User: What surface does this antibody Fv cover on bacterial translation initiation factor IF-1?

Target: MAKEDAIEVDGVVQEALPNAMFRVELQNGHEVLAHISGKMRKFYIRILPGDRVKVELSPYDLKRGRITYRMK

Starting design: VH: QITLKESGPTLVKPTQTLTLTCTFSGFSLSTEGLLVSWIRQPPGKALEWLASIRSNGKKYNNPSLKSRLTVTKDTSKNQVVLTMTNMDPVDTATYYCARDRQQPVAGGVFAVWGQGTLVTVSS VL: DIQMTQSPSSLSTSVGDRVTITCRASQGINIFLAWYQQKPGKAPKLLIYAATNLQSGVASRFSGSGSGTDFTFTISSLQPEDVATYFCQQHFTLPFTFGQGTKLEIK

Modelled complex:
């Protein structure tokens, strides 16, 4: 259900926060609080300020996103 | 009730600097995630986004006008100010301030608008 | 920059008719498309955001659909108060860009 409604957008990491949370500026200037995906955590993907990422949004979670991919 | 109101001169001469103020009621500029934008509409033409400022002070300018635009805020007065340099007759337009919806999927959508103020640029 | 192209540029139809307006983006914008109504001398009024979401307080006869590059705005049964110009806007990326508008009139 949630996966079928998920929306993916590009963003740039602004700040690393505790507990693998990040402040990400989306390509439309909106900022979201995002956590890394379980897959990225499983593979120890490191996210740093300035990294370009893909963020999954849900129309039902109004405050948070999920980082699913780190771009080069 | 949330309202926005534009104020400033309605007539400026070519080369002058335009300063417009957007005054808010019913909400605070310190509201987390808030984005306030300036948008103009030349008579009979499409809307053009000019600039935005976020509650945290981050600023965004339309690249086509970047060197001419400055957007600032004064949280204590609940005001956002647009400054646009070197005005030209082609800049004649109705200038609006607007705020967005503060939801991730609705970012950059202008839900509340001021009434607009017509600025005429002529000798 | 993402160009937004609306069709038709103007439309004249009868009260009670179904109205359809289209908007095409020059590149993919996912669902991030808004629709506005503007009456002469007034500020735009938000009707729809994220392609399909009706803004609070907007009549249910207004609807939107589409994703990617092709979007449709529909008025299911035209009312006299719907005479206005309608604009699409992409809210996918900066700079935000608007369609040129569709002027809707009643015969």
């Amino acid at each position: 259900m949630a996966k079928e409604d998920a929306i993916e957008v590009d963003g740039v990491v602004q700040e690393a926060l505790p507990n693998a949370m990040f402040r990400v500026e989306l390509q439309n200037g909106h900022e979201v609080l995002a956590h890394i995906s379980g897959k990225m955590r499983k593979f120890y993907i490191r996210i740093l300020p300035g990294d370009r990422v893909k963020v999954e949004l849900s129309p039902y979670d109004l405050k948070r996103g999920r980082i699913t991919y780190r771009m080069k | 009730q949330i309202t926005l109101k534009e104020s400033g001169p309605t007539l400026v001469k070519p080369t002058q600097t335009l300063t417009l103020t957007c005054t808010f009621s019913g909400f605070s500029l310190s509201t987390e995630g808030l984005l306030v934008s300036w948008i103009r509409q030349p008579p009979g033409k499409a809307l053009e986004w000019l600039a935005s400022i976020r509650s945290n002070g981050k600023k965004y300018n339309n690249p086509s006008l970047k060197s001419r635009l400055t957007v600032t805020k004064d949280t204590s007065k609940n005001q956002v100010v647009l400054t646009m340099t070197n005005m030209d007759p082609v800049d004649t337009a109705t200038y609006y301030c607007a705020r967005d919806r503060q939801q991730p999927v609705a970012g950059g959508v202008f839900a509340v608008w001021g009434q607009g103020t017509l600025v005429t640029v002529s000798s | 920059d993402i160009q937004m192209t609306q069709s038709p540029s103007s439309l004249s139809t009868s009260v009670g008719d179904r109205v359809t307006i289209t908007c095409r983006a020059s590149q993919g914008i996912n669902i991030f498309l808004a629709w506005y109504q503007q009456k002469p001398g007034k500020a735009p009024k938000l009707l729809i955001y994220a392609a399909t979401n009706l803004q609070s307080g907007v009549a249910s006869r207004f609807s939107g659909s589409g994703s990617g590059t092709d979007f449709t705005f529909t008025i299911s049964s035209l009312q006299p108060e719907d005479v206005a110009t309608y604009f699409c806007q992409q809210h996918f990326t900066l700079p935000f860009t608007f369609g040129q508008g569709t002027k809707l009139e009643i015969k």

Advisor: It covers a patch of strands and loops that mixes charged, polar and hydrophobic side chains. All structures and outcomes here are computed predictions, not laboratory measurements. Numbering runs sequentially along each chain; binder residues are marked heavy or light, and the rest are the target's.

User: Heavy Asn56 grazes target Glu31. What does asparagine 56 to lysine do to binding?

Advisor: Nothing notable; predicted binding holds steady. The lysine lies near the like charge of Arg23, apparently at little cost. The edit is not kept.

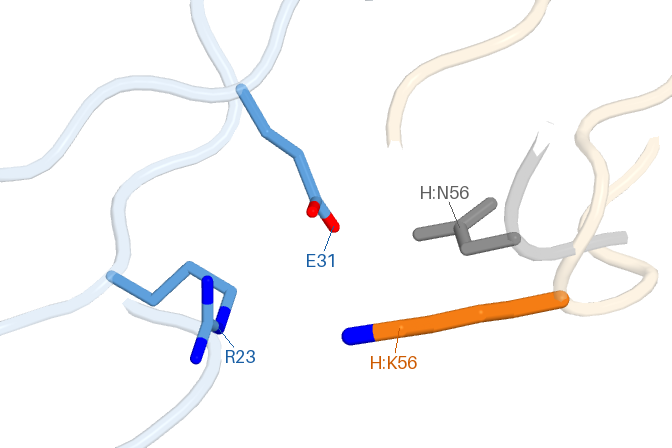
Heavy asparagine 56 to lysine, old side chain gray and new orange, with target Arg23 and Glu31 in blue. Throughout, dashed lines are the polar contacts of just the one model drawn; the discussion ignores those that don't recur across predictions.

User: Heavy Pro104 rests against target Val32, Leu57, Leu62 and Lys63. Is proline 104 to glutamine an upgrade?

Advisor: No, it's a predicted sideways move, so proline stays. Glutamine retains Leu57 and Leu62 and hydrogen-bonds to the Arg64 backbone, while heavy Tyr60 loses its bond to Gly29. Gains and losses may cancel.

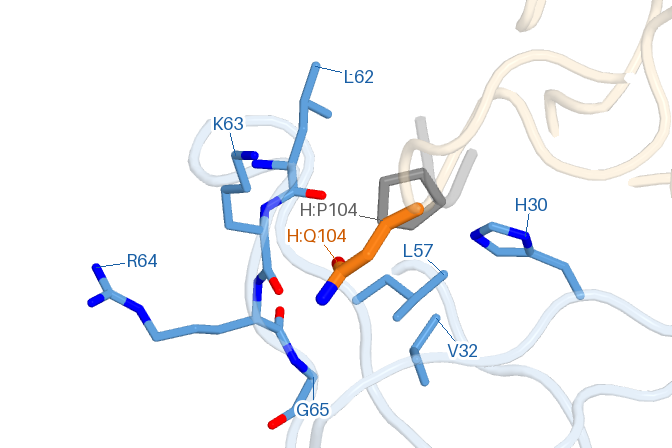
Heavy proline 104 to glutamine, with target Leu57, Leu62 and Arg64.

User: One mutant combines heavy asparagine 56 to leucine, beside Glu31, with light phenylalanine 92 to threonine and light threonine 93 to phenylalanine, both touching Gln27. Is it a stronger binder?

Advisor: No, it's predicted to be weaker and is dropped. Its placement on the target is uncertain, and no single edit can be blamed.

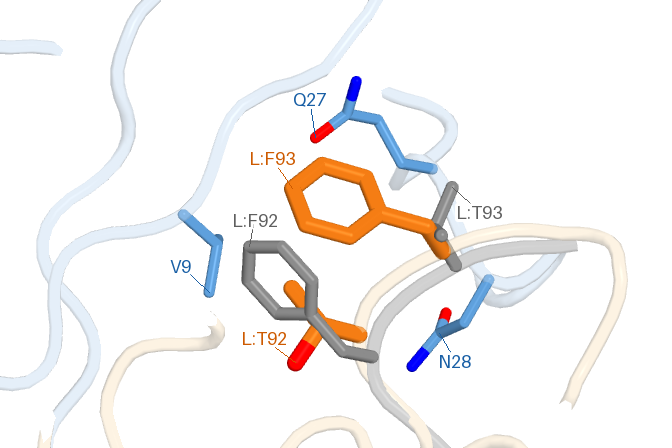
Light phenylalanine 92 to threonine and threonine 93 to phenylalanine, with target Val9, Gln27 and Asn28.

User: Light Phe96 leans on target Asn28. What does phenylalanine 96 to leucine do?

Advisor: Modelled binding is about the same. Leucine makes no consistent target contact, suggesting the ring's contact contributes little. The start remains the running best.

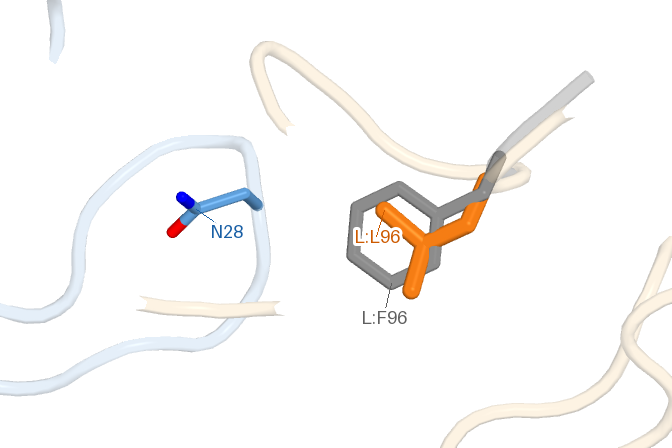
Light phenylalanine 96 to leucine, with target Asn28.

User: Heavy Lys58 hydrogen-bonds to target Gln14 and forms salt bridges with Glu25 and Glu31. Is lysine 58 to tyrosine an upgrade?

Advisor: No, it's a predicted downgrade, so lysine stays. The mutant has no reliable bound arrangement, but removing a positive charge beside these glutamates is a plausible cause.

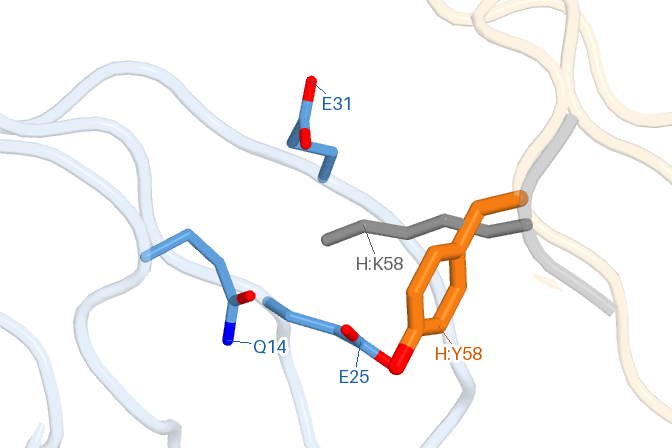
Heavy lysine 58 to tyrosine, with target Gln14, Glu25 and Glu31.

User: Heavy Tyr60 lies against target Glu25 and Gly29, hydrogen-bonding to both. Is the tyrosine 60 to phenylalanine mutant a stronger binder?

Advisor: Yes, it's predicted to be stronger and becomes the running best. The ring keeps its packing without the hydroxyl's bonds. Heavy Arg54 gains salt bridges with Glu25 and Glu31, although light His91 loses its backbone bond to Asn28. Removing the hydroxyl may free Glu25 for a charged partner.

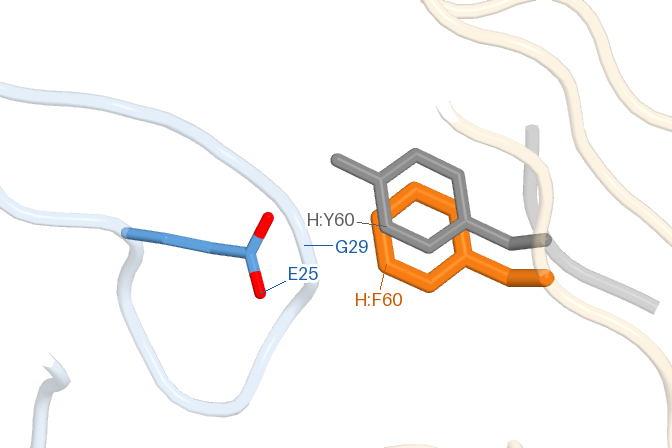
Heavy tyrosine 60 to phenylalanine, with target Glu25 and Gly29.

User: Light Thr93 touches target Gln27 and hydrogen-bonds to its backbone. What does threonine 93 to valine do?

Advisor: Predicted binding holds steady, and the running best is unchanged. Valine keeps the packing without the bond; light His91 regains Asn28, while light Phe92 eases off Gln27. Valine's similar shape probably makes it an adequate substitute.

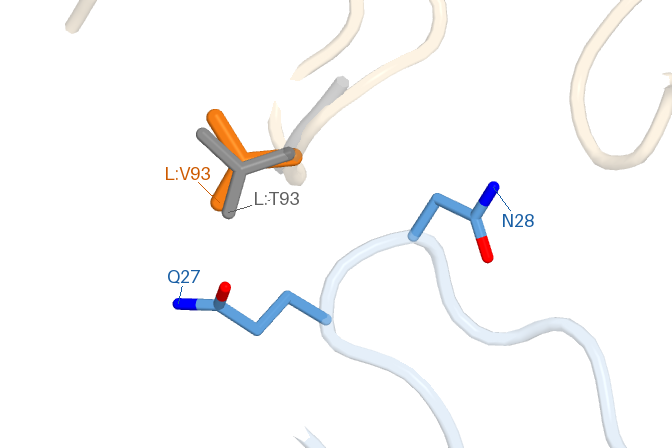
Light threonine 93 to valine, with target Gln27 and Asn28.

User: At that same Gln27 contact, is light threonine 93 to leucine an upgrade?

Advisor: No, it's a large predicted downgrade and is discarded. No dependable placement emerges. Since valine tolerates losing the hydrogen bond, leucine's longer, differently branched shape is the likelier problem.

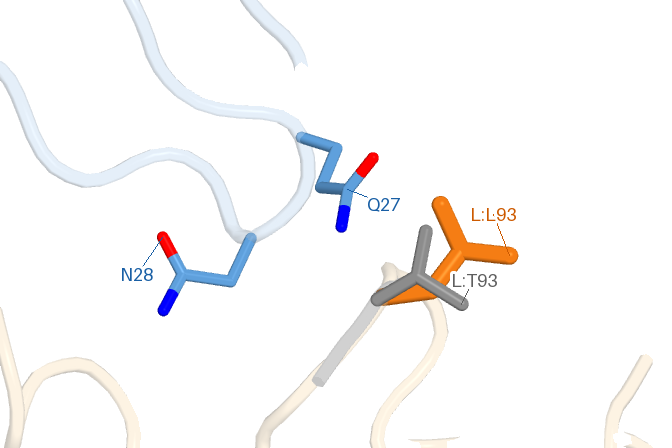
Light threonine 93 to leucine, with target Gln27 and Asn28.

User: Heavy Asp100 hydrogen-bonds to target His30, heavy Gln103 rests on Leu62, and light Thr93 meets Gln27. Is a mutant with heavy aspartate 100 to serine, heavy glutamine 103 to aspartate and light threonine 93 to valine stronger?

Advisor: Yes, stronger by prediction, and all three edits carry forward. Heavy Ser100 and Asp103 only brush His30 and Leu62, respectively, while heavy Lys58 settles against Glu25. The light chain shifts as it does with valine alone. That edit is neutral by itself, suggesting the heavy edits contribute, but their shares are unknown and the contacts offer no clear explanation.

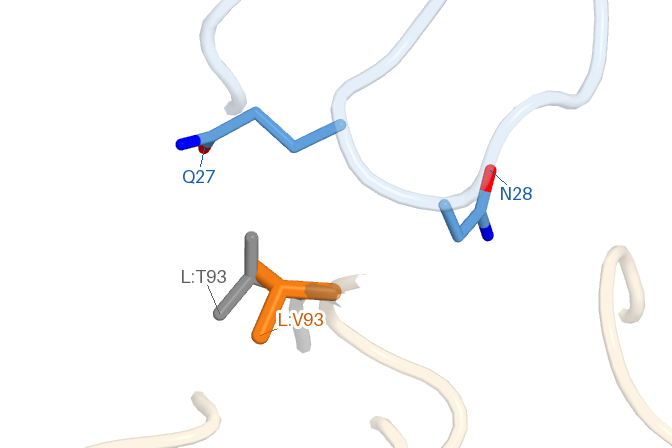
Light threonine 93 to valine, with target Gln27 and Asn28.

User: Heavy Leu35 touches target His30, the heavy Gly108 backbone bonds to it, and light Phe92 skims Val9, Gln27 and Asn28. What do heavy leucine 35 to threonine, heavy glycine 108 to serine and light phenylalanine 92 to histidine do together?

Advisor: They greatly weaken predicted binding and are dropped. Heavy Ser108 bonds to His30 and Asn28, and light His92 makes a backbone bond with Asn28. However, heavy Thr35 hardly reaches His30, and heavy Gly107 loses its Asn28 bond. New hydrogen bonds may not repay a disturbed fit, though no edit is isolated.

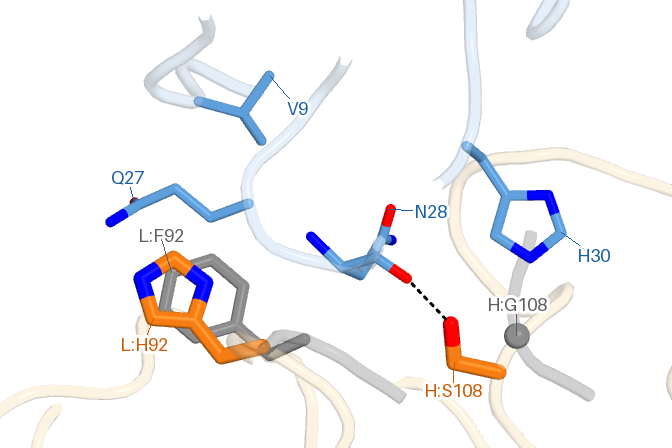
Light phenylalanine 92 to histidine and heavy glycine 108 to serine, with target Asn28 and His30.

User: Heavy Ser100 only brushes target His30. Is serine 100 to lysine an upgrade over the running best?

Advisor: No, it's a computed downgrade, so serine stays. Lysine hydrogen-bonds to His30, but packing is lost between heavy Lys58 and Glu25, and between heavy Val105 and Leu57. The long side chain may unsettle its surroundings.

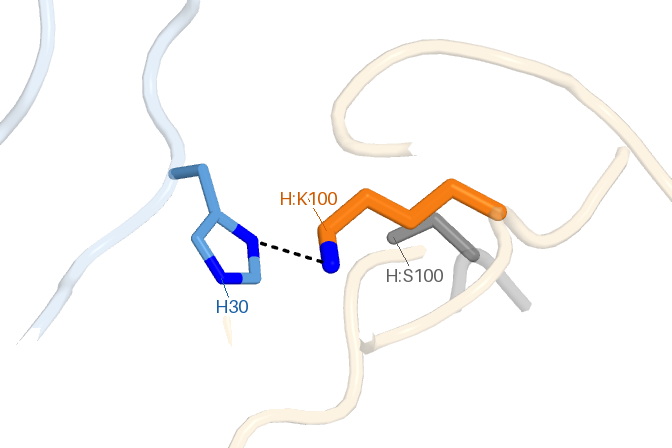
Heavy serine 100 to lysine, with target His30.

User: Light Leu94 sits against target Asn28 and bonds backbone to backbone with Gln27. Is the leucine 94 to serine mutant stronger?

Advisor: No, it's predicted to be far weaker, so leucine stays. Serine scarcely meets Gln27, and heavy Gly107 and light His91 both lose backbone bonds to Asn28, although heavy Pro104 gains one. Leucine's bulk probably holds this network in register.

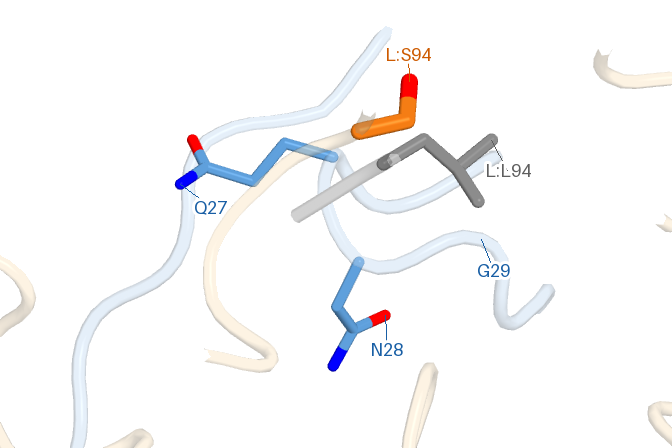
Light leucine 94 to serine, with target Gln27, Asn28 and Gly29.

User: Heavy Phe60 covers target Glu25 and Gly29. What does phenylalanine 60 to arginine do?

Advisor: It weakens modelled binding and is not kept. Arginine forms a salt bridge with Glu25 but gives up the ring's packing. With heavy Arg54 and Lys58 already nearby, another positive charge is probably worth less than a nonpolar face.

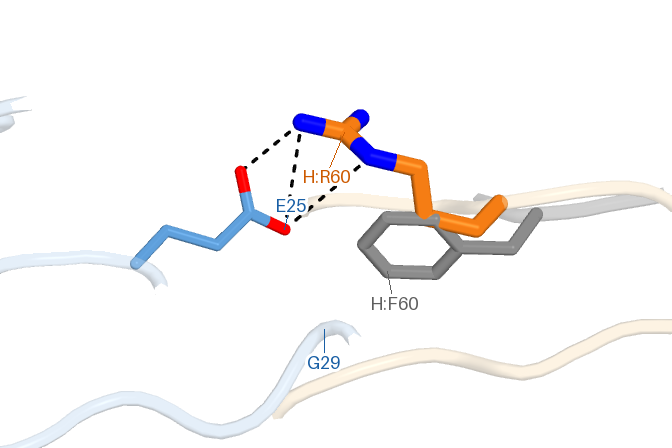
Heavy phenylalanine 60 to arginine, with target Glu25 and Gly29.

User: Heavy Asp103 makes glancing contact with target Leu62. Is aspartate 103 to leucine an upgrade?

Advisor: No, it's a large predicted downgrade, so aspartate stays. Leucine nestles against Leu62, and light Phe92 returns to Gln27, so the contacts don't explain the loss. The loop may prefer a polar residue here.

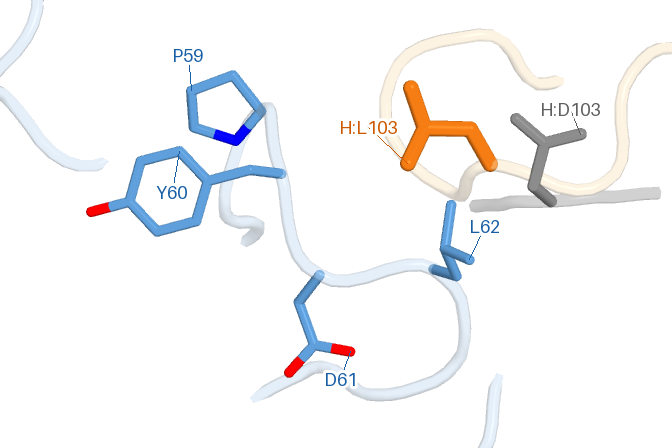
Heavy aspartate 103 to leucine, with target Pro59, Asp61 and Leu62.

User: Heavy Pro104 still meets target Val32, Leu57, Leu62 and Lys63. Is the proline 104 to tryptophan mutant stronger?

Advisor: Yes, it's predicted to be stronger and becomes the running best. Tryptophan spreads across Ile7, Leu57, Ser58 and Leu62, hydrogen-bonds to the Asp61 backbone and pairs its own backbone with that of Leu62. Heavy Asp103 and Val105 also close on Leu62. A broad ring likely fills this largely hydrophobic patch better than proline or glutamine.

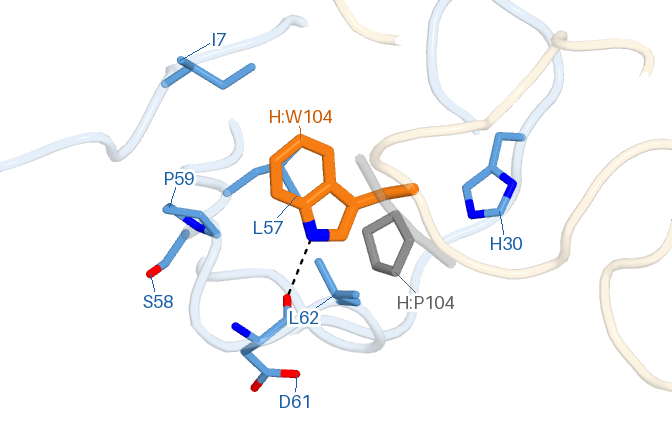
Heavy proline 104 to tryptophan, with target Ile7, Leu57, Ser58, Asp61 and Leu62.

User: Which design is best overall?

Advisor: That mutant, which is predicted to bind far better than the start, with a confidently modelled interface. It carries heavy Phe60, Ser100, Asp103 and Trp104, plus light Val93.

Final design: VH: QITLKESGPTLVKPTQTLTLTCTFSGFSLSTEGLLVSWIRQPPGKALEWLASIRSNGKKFNNPSLKSRLTVTKDTSKNQVVLTMTNMDPVDTATYYCARSRQDWVAGGVFAVWGQGTLVTVSS VL: DIQMTQSPSSLSTSVGDRVTITCRASQGINIFLAWYQQKPGKAPKLLIYAATNLQSGVASRFSGSGSGTDFTFTISSLQPEDVATYFCQQHFVLPFTFGQGTKLEIK

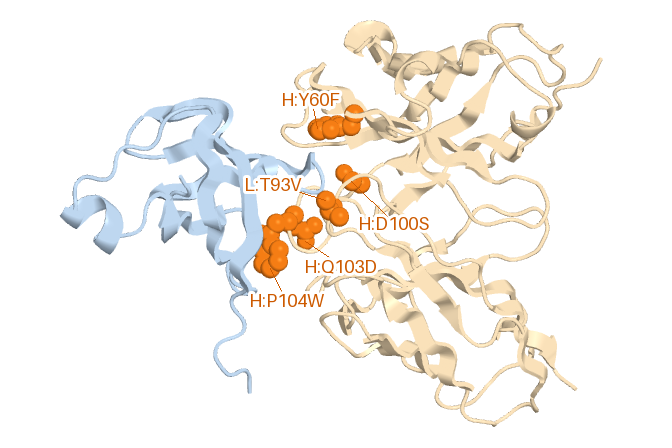
The final complex, target pale blue and binder pale orange, with side chains that differ from the start as orange spheres.

User: What does this target want from a binder?

Advisor: The predictions favor a large aromatic at heavy 104, against target Ile7, Leu57 and Leu62, while light Ile31 and Phe32 also cover Ile7. Around Glu25 and Glu31, they favor positive charges at heavy 54 and 58, beside a nonpolar ring at heavy 60. At Gln27 and Asn28, they favor compact threonine or valine at light 93 and leucine at light 94, with backbone bonds from heavy Gly107 and light His91.

They argue against tyrosine at heavy 58, arginine at heavy 60, lysine at heavy 100, leucine at heavy 103 or light 93, and serine at light 94, even where such an edit adds a contact.